# Tuning a nanobody against a dodecin domain-containing protein

The target is a dodecin domain-containing protein: MSSVAKIIEVIGVSSKGWEDAAQTAINEAKKTVHGIHGIKIQDMTADIDNAGNIVRYKTTVKISFGVER

The starting nanobody, numbered sequentially along its chain, is: QVQLVESVGGLVQPGDSLRLSCAASGPGSSRSSRAWFRQVPGKEREFVSHILFGGITFYADSVEGRFTISRDSAKRTVYLQMNTLAPEDTAAYYCAASDNQYDISTNEEDYDSWGQGTLVTVSS

Co-folded model of the target and the binder:
Amino acid sequence: MSSVAKIIEVIGVSSKGWEDAAQTAINEAKKTVHGIHGIKIQDMTADIDNAGNIVRYKTTVKISFGVER
Amino acid sequence: QVQLVESVGGLVQPGDSLRLSCAASGPGSSRSSRAWFRQVPGKEREFVSHILFGGITFYADSVEGRFTISRDSAKRTVYLQMNTLAPEDTAAYYCAASDNQYDISTNEEDYDSWGQGTLVTVSS
Repeated sequence: MSSVAKIIEVIGVSSKGWEDAAQTAINEAKKTVHGIHGIKIQDMTADIDNAGNIVRYKTTVKISFGVER
Repeated sequence: QVQLVESVGGLVQPGDSLRLSCAASGPGSSRSSRAWFRQVPGKEREFVSHILFGGITFYADSVEGRFTISRDSAKRTVYLQMNTLAPEDTAAYYCAASDNQYDISTNEEDYDSWGQGTLVTVSS
């Protein structure tokens, strides 16, 4: 028996923090993707201004969905 | 291995709320991710909700907007706040733990520690 999962990567963006960015990505993905069975926090990055301040937090999540067959 | 103890469930009326708790102890219990599953007799256990150590949450569609998972890390306890309960929510509720701090899974086989379950009955 073989099975296949589909995977998308989504980047969430937040001014509050990486956890909020991740939550945003997950919430948006649920609107278009059904049958999610796995979510991995893949990457946490930031945009920084010239003064060294973080202006955007970015979290990449890898979302797996679909069914075996 | 993490040990998990659920609170007592209950018998409630449709539209009522109920809060379950799940206390953890043992090695790794302060950093484990936690989930709730439920099982209607004669059916397979189904995913309800997950919370990662960092507070990121994910919910099954059937409970989203009605149930809230939360964590008190100081007490090593997770909670499931169940609002607007309906007869379809009647089940044995199980808490589960995984040492994976970054992955959320709806597959029960990815969880290596389980509570004994607590019955929630919503009258019809």

Every structure and binding outcome here comes from computation, not measurement.

## Round 1: Does T106V + D110A sacrifice binding strength?

No, predicted strength improves, and this design becomes the current lead. In the binder's CDR3 loop, V106 keeps threonine's backbone hydrogen bond and packing with target H37, while position 110 has no lasting contact before or after. Valine replaces a hydroxyl with a methyl, which may suit the histidine ring, but the unchanged contacts single out neither substitution.

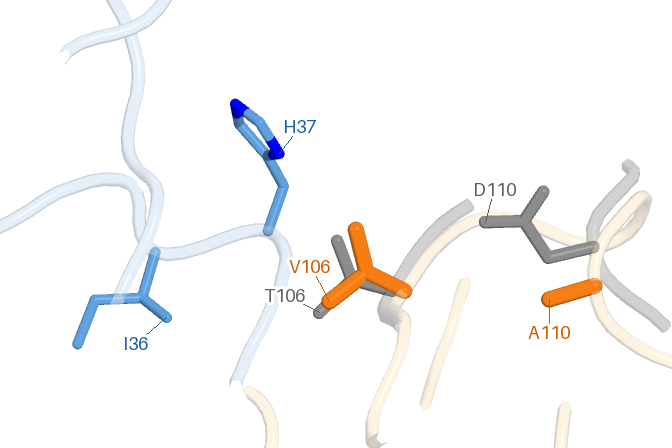
T106V + D110A with target I36 and H37, showing old side chains in gray, new ones in orange and target residues in blue. Throughout, dashed lines are the polar contacts of just the one model drawn; some don't hold up in repeat predictions, and the text doesn't count them.

## Round 2: Does Y59L + I104A impair binding?

Yes, predicted binding is badly impaired, and the pair is dropped. In the current lead, Y59 hydrogen-bonds to target K30 and I104 to target I39, both through the binder's backbone. The variant cannot be placed reliably on the target. Smaller side chains could in principle keep those bonds, so the originals may help hold the backbone in position.

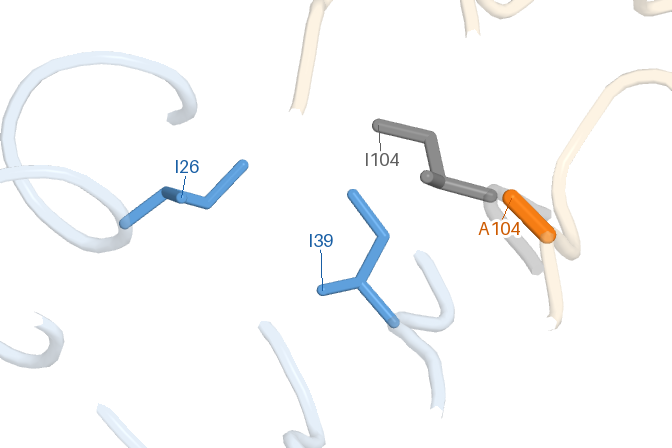
I104A beside target I26 and I39.

## Round 3: Does L52I + I56L help, hurt or make no difference?

It hurts predicted binding severely, so the current lead stands. Binder L52 rests against target I41, which I52 only grazes. At position 56, leucine keeps target A22 and I41 but trades E19 for Q23 and I26. Binder Y59 also loses its bond to target K30, and Y102 its packing against target I41. Both substitutions merely move a branch point, suggesting that shape matters here as well as hydrophobicity.

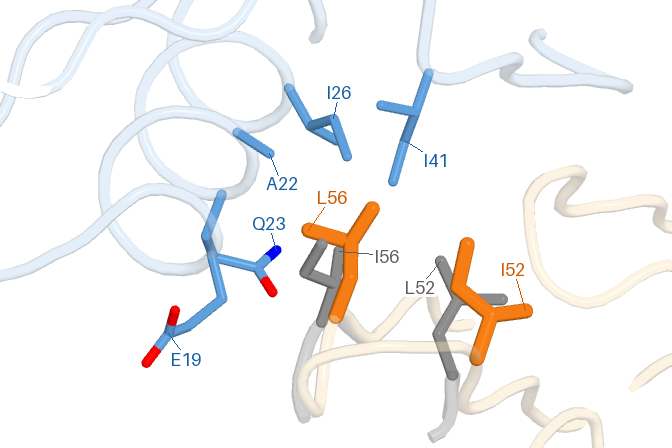
L52I + I56L with target E19, A22, Q23, I26 and I41.

## Round 4: Does G54H + S105H cost binding strength?

Yes, modelled strength falls, and neither histidine is kept. Binder position 54 only brushes target E19, and position 105 target H37, both before and after. The rings add bulk without gaining a firmer hold, though the contacts do not explain the decline.

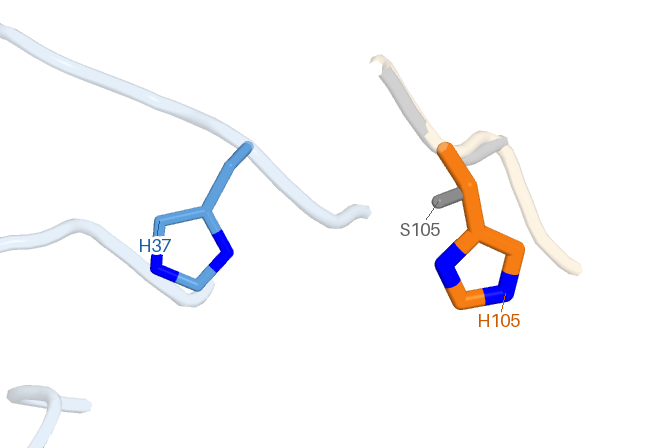
S105H next to target H37.

## Round 5: Does D103E + N107Y impair binding?

No, it improves predicted binding, and both substitutions join the current lead. Binder E103 lies against target K40 as aspartate did, keeping a negative charge near the lysine. Binder N107 had no stable partner, whereas Y107 leans on target H37. Contact between the aromatic rings is a plausible source of the gain, but the longer acid may contribute too.

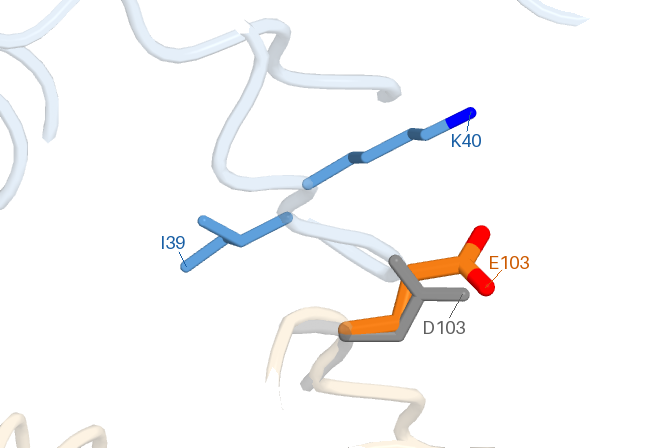
D103E alongside target I39 and K40.

## Round 6: Is I56R + T57Q helpful, harmful or neutral?

Very harmful in the prediction, and the pair is discarded. In the current lead, I56 nestles among target E19, A22 and I41, while the backbone of T57 bonds to target Q23. The variant has no dependable bound arrangement. Arginine might seem a good partner for target E19, but its long, charged side chain probably fits poorly beside the nonpolar A22 and I41.

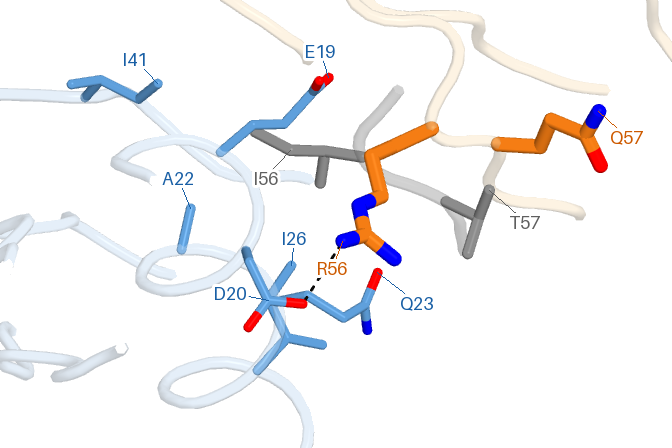
I56R + T57Q among target E19, D20, A22, Q23, I26 and I41.

## Round 7: Does Y59Q + I104L sacrifice binding strength?

Yes, computed strength drops, leaving the current lead in place. Binder Q59 retains the backbone bond to target K30, and L104 both bonds with and touches target I39, as isoleucine did. These contacts leave the loss unexplained. One possibility is that isoleucine, which branches close to the backbone, better favors the extended shape needed to pair with a target strand.

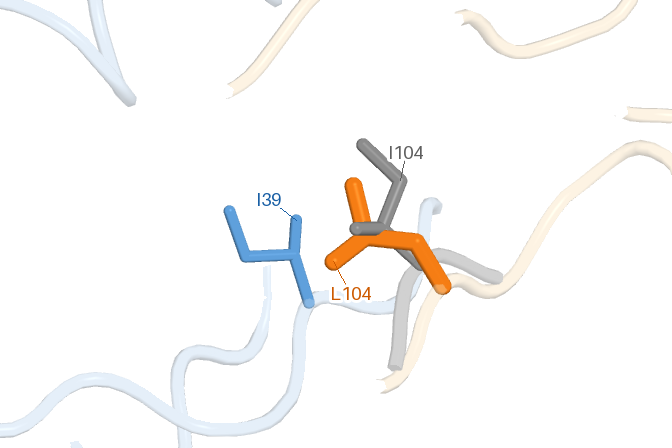
I104L beside target I39.

## Round 8: Does G55A + Y102R impair binding?

No, predicted binding is left about the same, and the pair is not adopted. Binder G55 only skimmed target Q23, but now the backbones of A55 and G54 bond to target E19. Binder R102 keeps the backbone pairing with target I41 and exchanges tyrosine's packing for hydrogen bonds to the backbone of target I41 and Q42. Binder I56 also loses touch with I41, so polar gains may offset nonpolar losses.

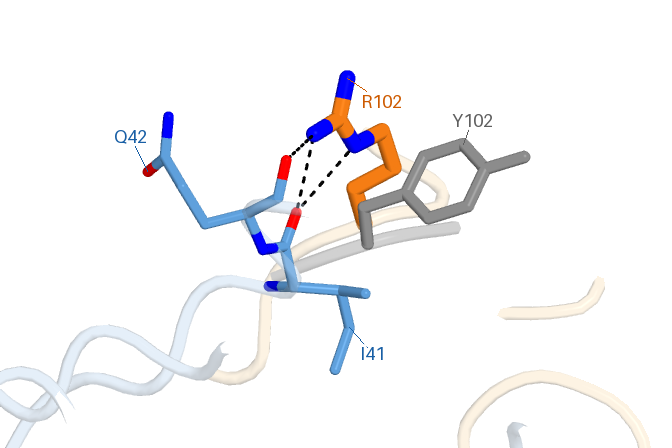
Y102R with target I41 and Q42.

## Round 9: Does I56G + Y107F help, hurt or change little?

It hurts greatly in the model, which finds no convincing way to seat the variant, and the current lead stays. Glycine removes the side chain that met target E19, A22 and I41, whereas phenylalanine preserves the ring that met target H37. Emptying position 56 seems the likelier cause, although the substitutions are not tested separately.

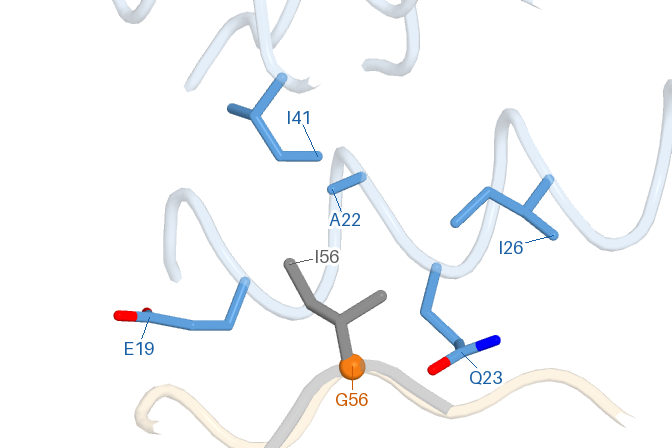
I56G laid onto the earlier design's pose, with target E19, A22, Q23, I26 and I41.

## Round 10: Does L52S + S105Q give up binding strength?

Yes, a great deal of predicted strength is lost, so neither is kept. Binder S52 no longer holds target I41, and Y102 stops resting on that residue too. Binder Q105, like serine, only skirts target H37 and G38. As in round 3, replacing L52 coincides with lost Y102 packing, hinting that leucine supports a hydrophobic cluster around target I41.

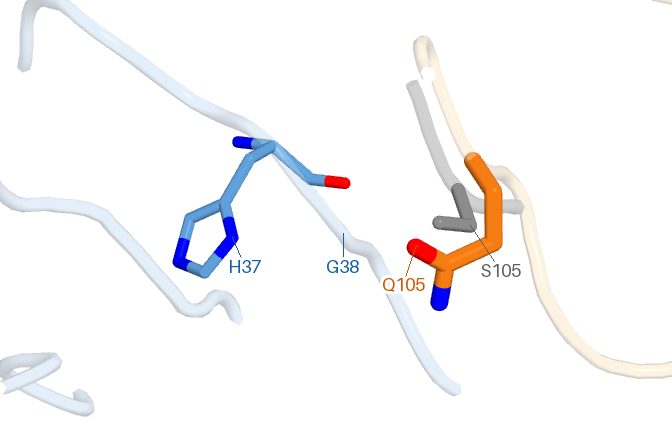
S105Q near target H37 and G38.

## Round 11: Does F58T + Y102W impair binding?

Yes, modelled binding suffers heavily, with no trustworthy placement, and the current lead remains. Binder F58 covers target K30, I36 and I39, a largely nonpolar surface that threonine is probably too small to span. Tryptophan may also crowd the spot where binder Y102 meets target I41. Either could be responsible.

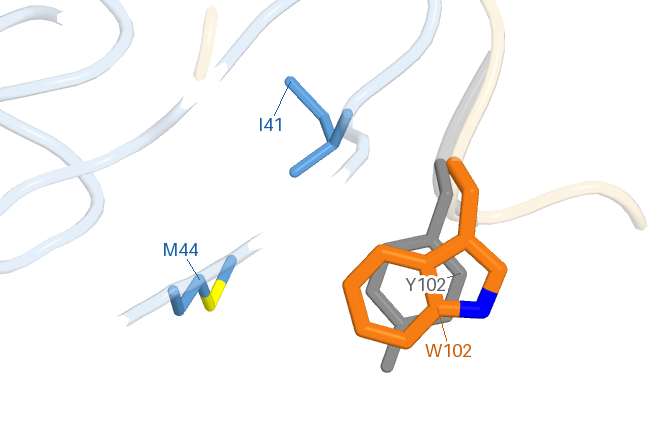
Y102W with target I41 and M44.

## Round 12: Is F53L + S98T helpful, harmful or neutral?

Helpful, according to the prediction, and the pair enters the current lead. Neither position touches the target consistently, before or after, and binder I104 actually loses its packing against target I39. The contacts therefore do not account for the gain, which might arise indirectly from how the CDR2 and CDR3 loops are supported.

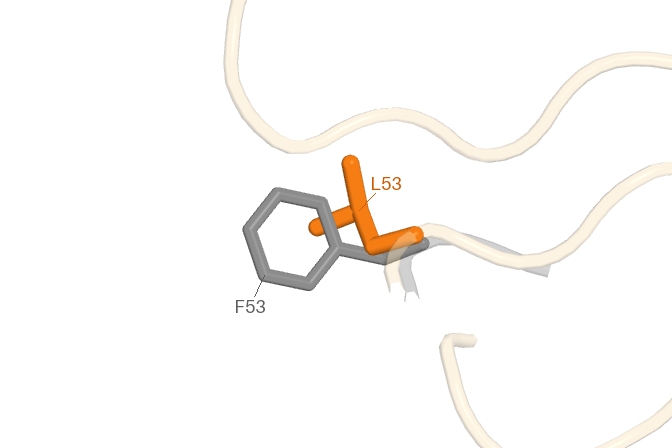
F53L, with no target residue close enough to be drawn.

## Round 13: Does S29A + F58L sacrifice binding strength?

No, predicted strength is roughly preserved, though the current lead is unchanged. Binder position 29 has no regular partner either way. Where F58 reaches target I26, K30, I36 and I39, L58 keeps only I36. Other contacts may compensate: binder D61 bonds to the backbone of target G35, Y107 bonds to target H37, and I104 settles back against target I39.

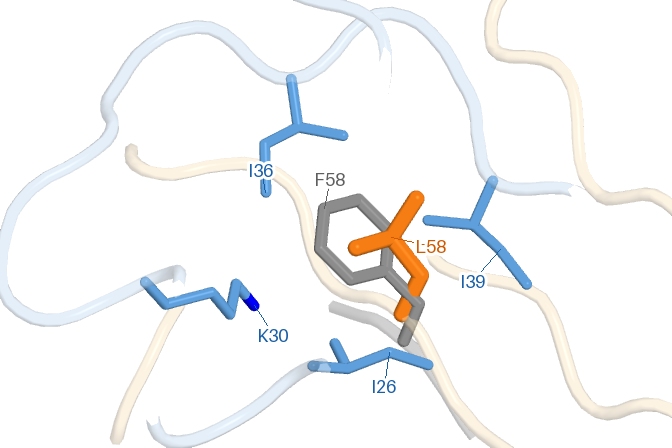
F58L facing target I26, K30, I36 and I39.

## Round 14: Does F58L + E108P impair binding?

No, computed binding is essentially intact, but the pair is not carried forward. Binder L58 again retains only target I36 from phenylalanine's wider footprint, and neither residue at 108 engages the target steadily. The binder's D61 bond to target G35 and I104 packing against target I39 reappear, while E103 forms a salt bridge with target K40. These gains may balance the smaller side chain.

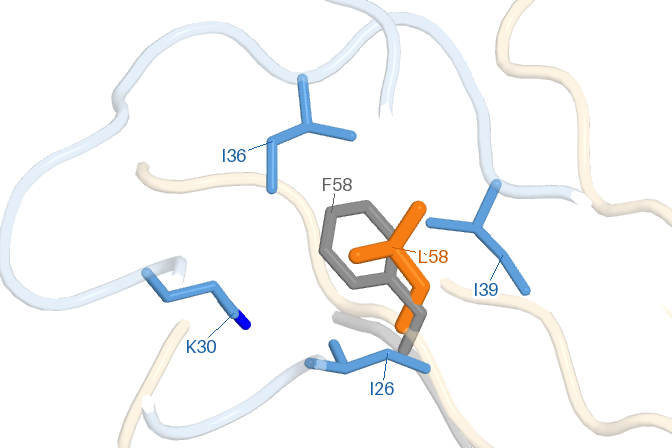
F58L with target I26, K30, I36 and I39.

## Round 15: Does S32V + F58L help, hurt or make no difference?

It makes little predicted difference, so the current lead holds. Binder position 32 forms no lasting contact as serine or valine. L58 again narrows to target I36, with the same gains elsewhere as in round 13. Similar results with different companion substitutions suggest that leucine is tolerated at 58.

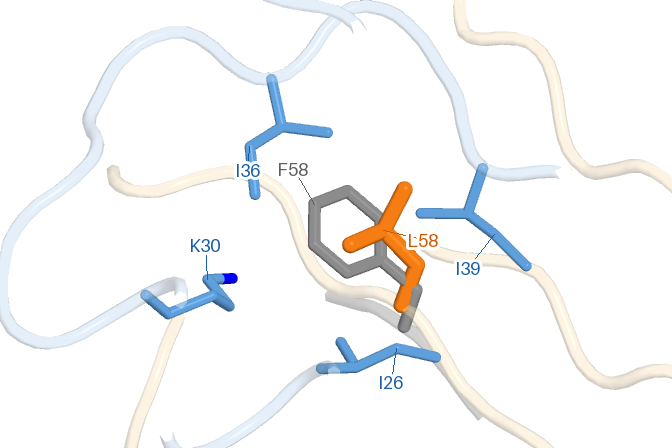
F58L beside target I26, K30, I36 and I39.

## Round 16: Does I104E + Y107Q cost binding strength?

Yes, expected strength falls sharply, no reliable complex emerges, and the pair is dropped. Binder I104 pairs its backbone with target I39, so glutamate would bring a charge close to a hydrophobic residue. Glutamine at 107 removes the ring that lay against target H37. Both changes plausibly loosen CDR3's hold on this strand.

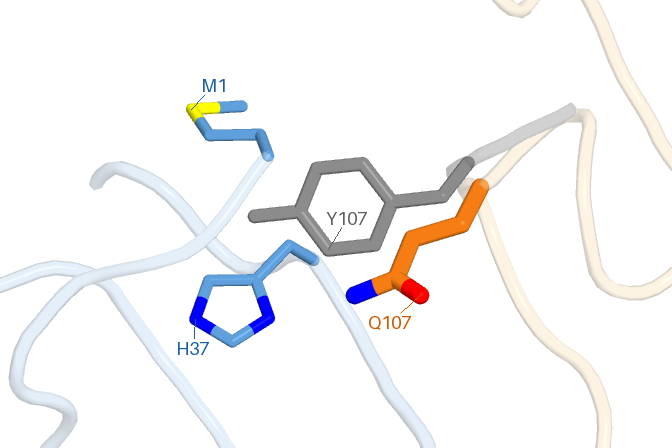
Y107Q laid onto the earlier design's pose, with target M1 and H37.

## Round 17: Does F58W + Y107P impair binding?

Yes, predicted binding is far worse, the variant's position is uncertain, and the current lead stays. Tryptophan may be too large for phenylalanine's place among target I26, K30, I36 and I39. Proline removes the aromatic partner of target H37 and restricts the backbone next to binder V106. Their effects cannot be separated here.

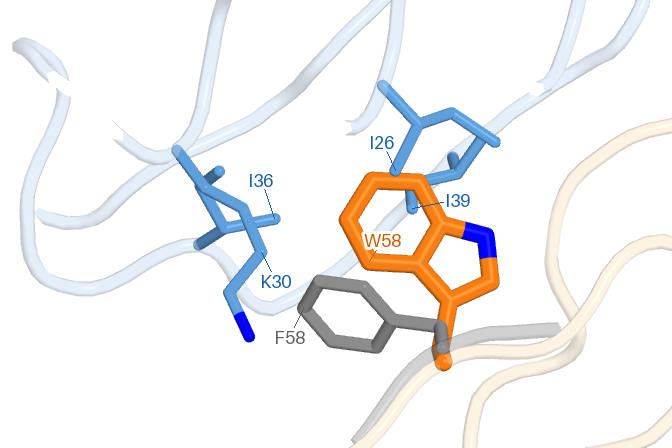
F58W laid onto the earlier design's pose, with target I26, K30, I36 and I39.

## What this target wants from a binder

The best design comes from round 12 and is predicted to bind far better than the start, although its modelled interface is only moderately confident.

It carries F53L + S98T + D103E + T106V + N107Y + D110A: QVQLVESVGGLVQPGDSLRLSCAASGPGSSRSSRAWFRQVPGKEREFVSHILLGGITFYADSVEGRFTISRDSAKRTVYLQMNTLAPEDTAAYYCAATDNQYEISVYEEAYDSWGQGTLVTVSS

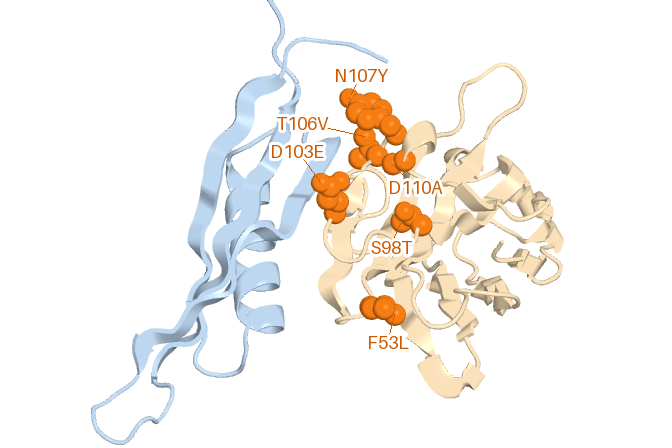
The whole final complex, with the target pale blue, the binder pale orange and side chains that differ from the start as orange spheres.

The predictions favor a CDR3 that runs along the target's strand, with binder positions 102, 104 and 106 pairing backbone to backbone with target I41, I39 and H37. The preferred side chains are isoleucine at 104, valine at 106, an acid at 103 beside target K40, and tyrosine at 107 against target H37. Tyrosine suits 102, though arginine is tolerated alongside G55A.

Where the target's helix meets that strand, the predictions favor closely fitted hydrophobic residues in CDR2. Binder I56 sits against target A22 and I41, and phenylalanine or leucine at 58 meets target I36. Binder L52 appears worth keeping, even though it is not a steady contact in the final model. Along the helix, the backbones of binder T57 and Y59 bond to target Q23 and K30, and the framework acids D61 and E64 form salt bridges with that lysine.

The predictions disfavor designs that replace binder L52, I56, Y59 or I104, put threonine or tryptophan at 58, or give up Y107. Because substitutions come in pairs, each warning is an inference. The computed gains come from leaving the hydrophobic core of the interface intact and adjusting the residues around it.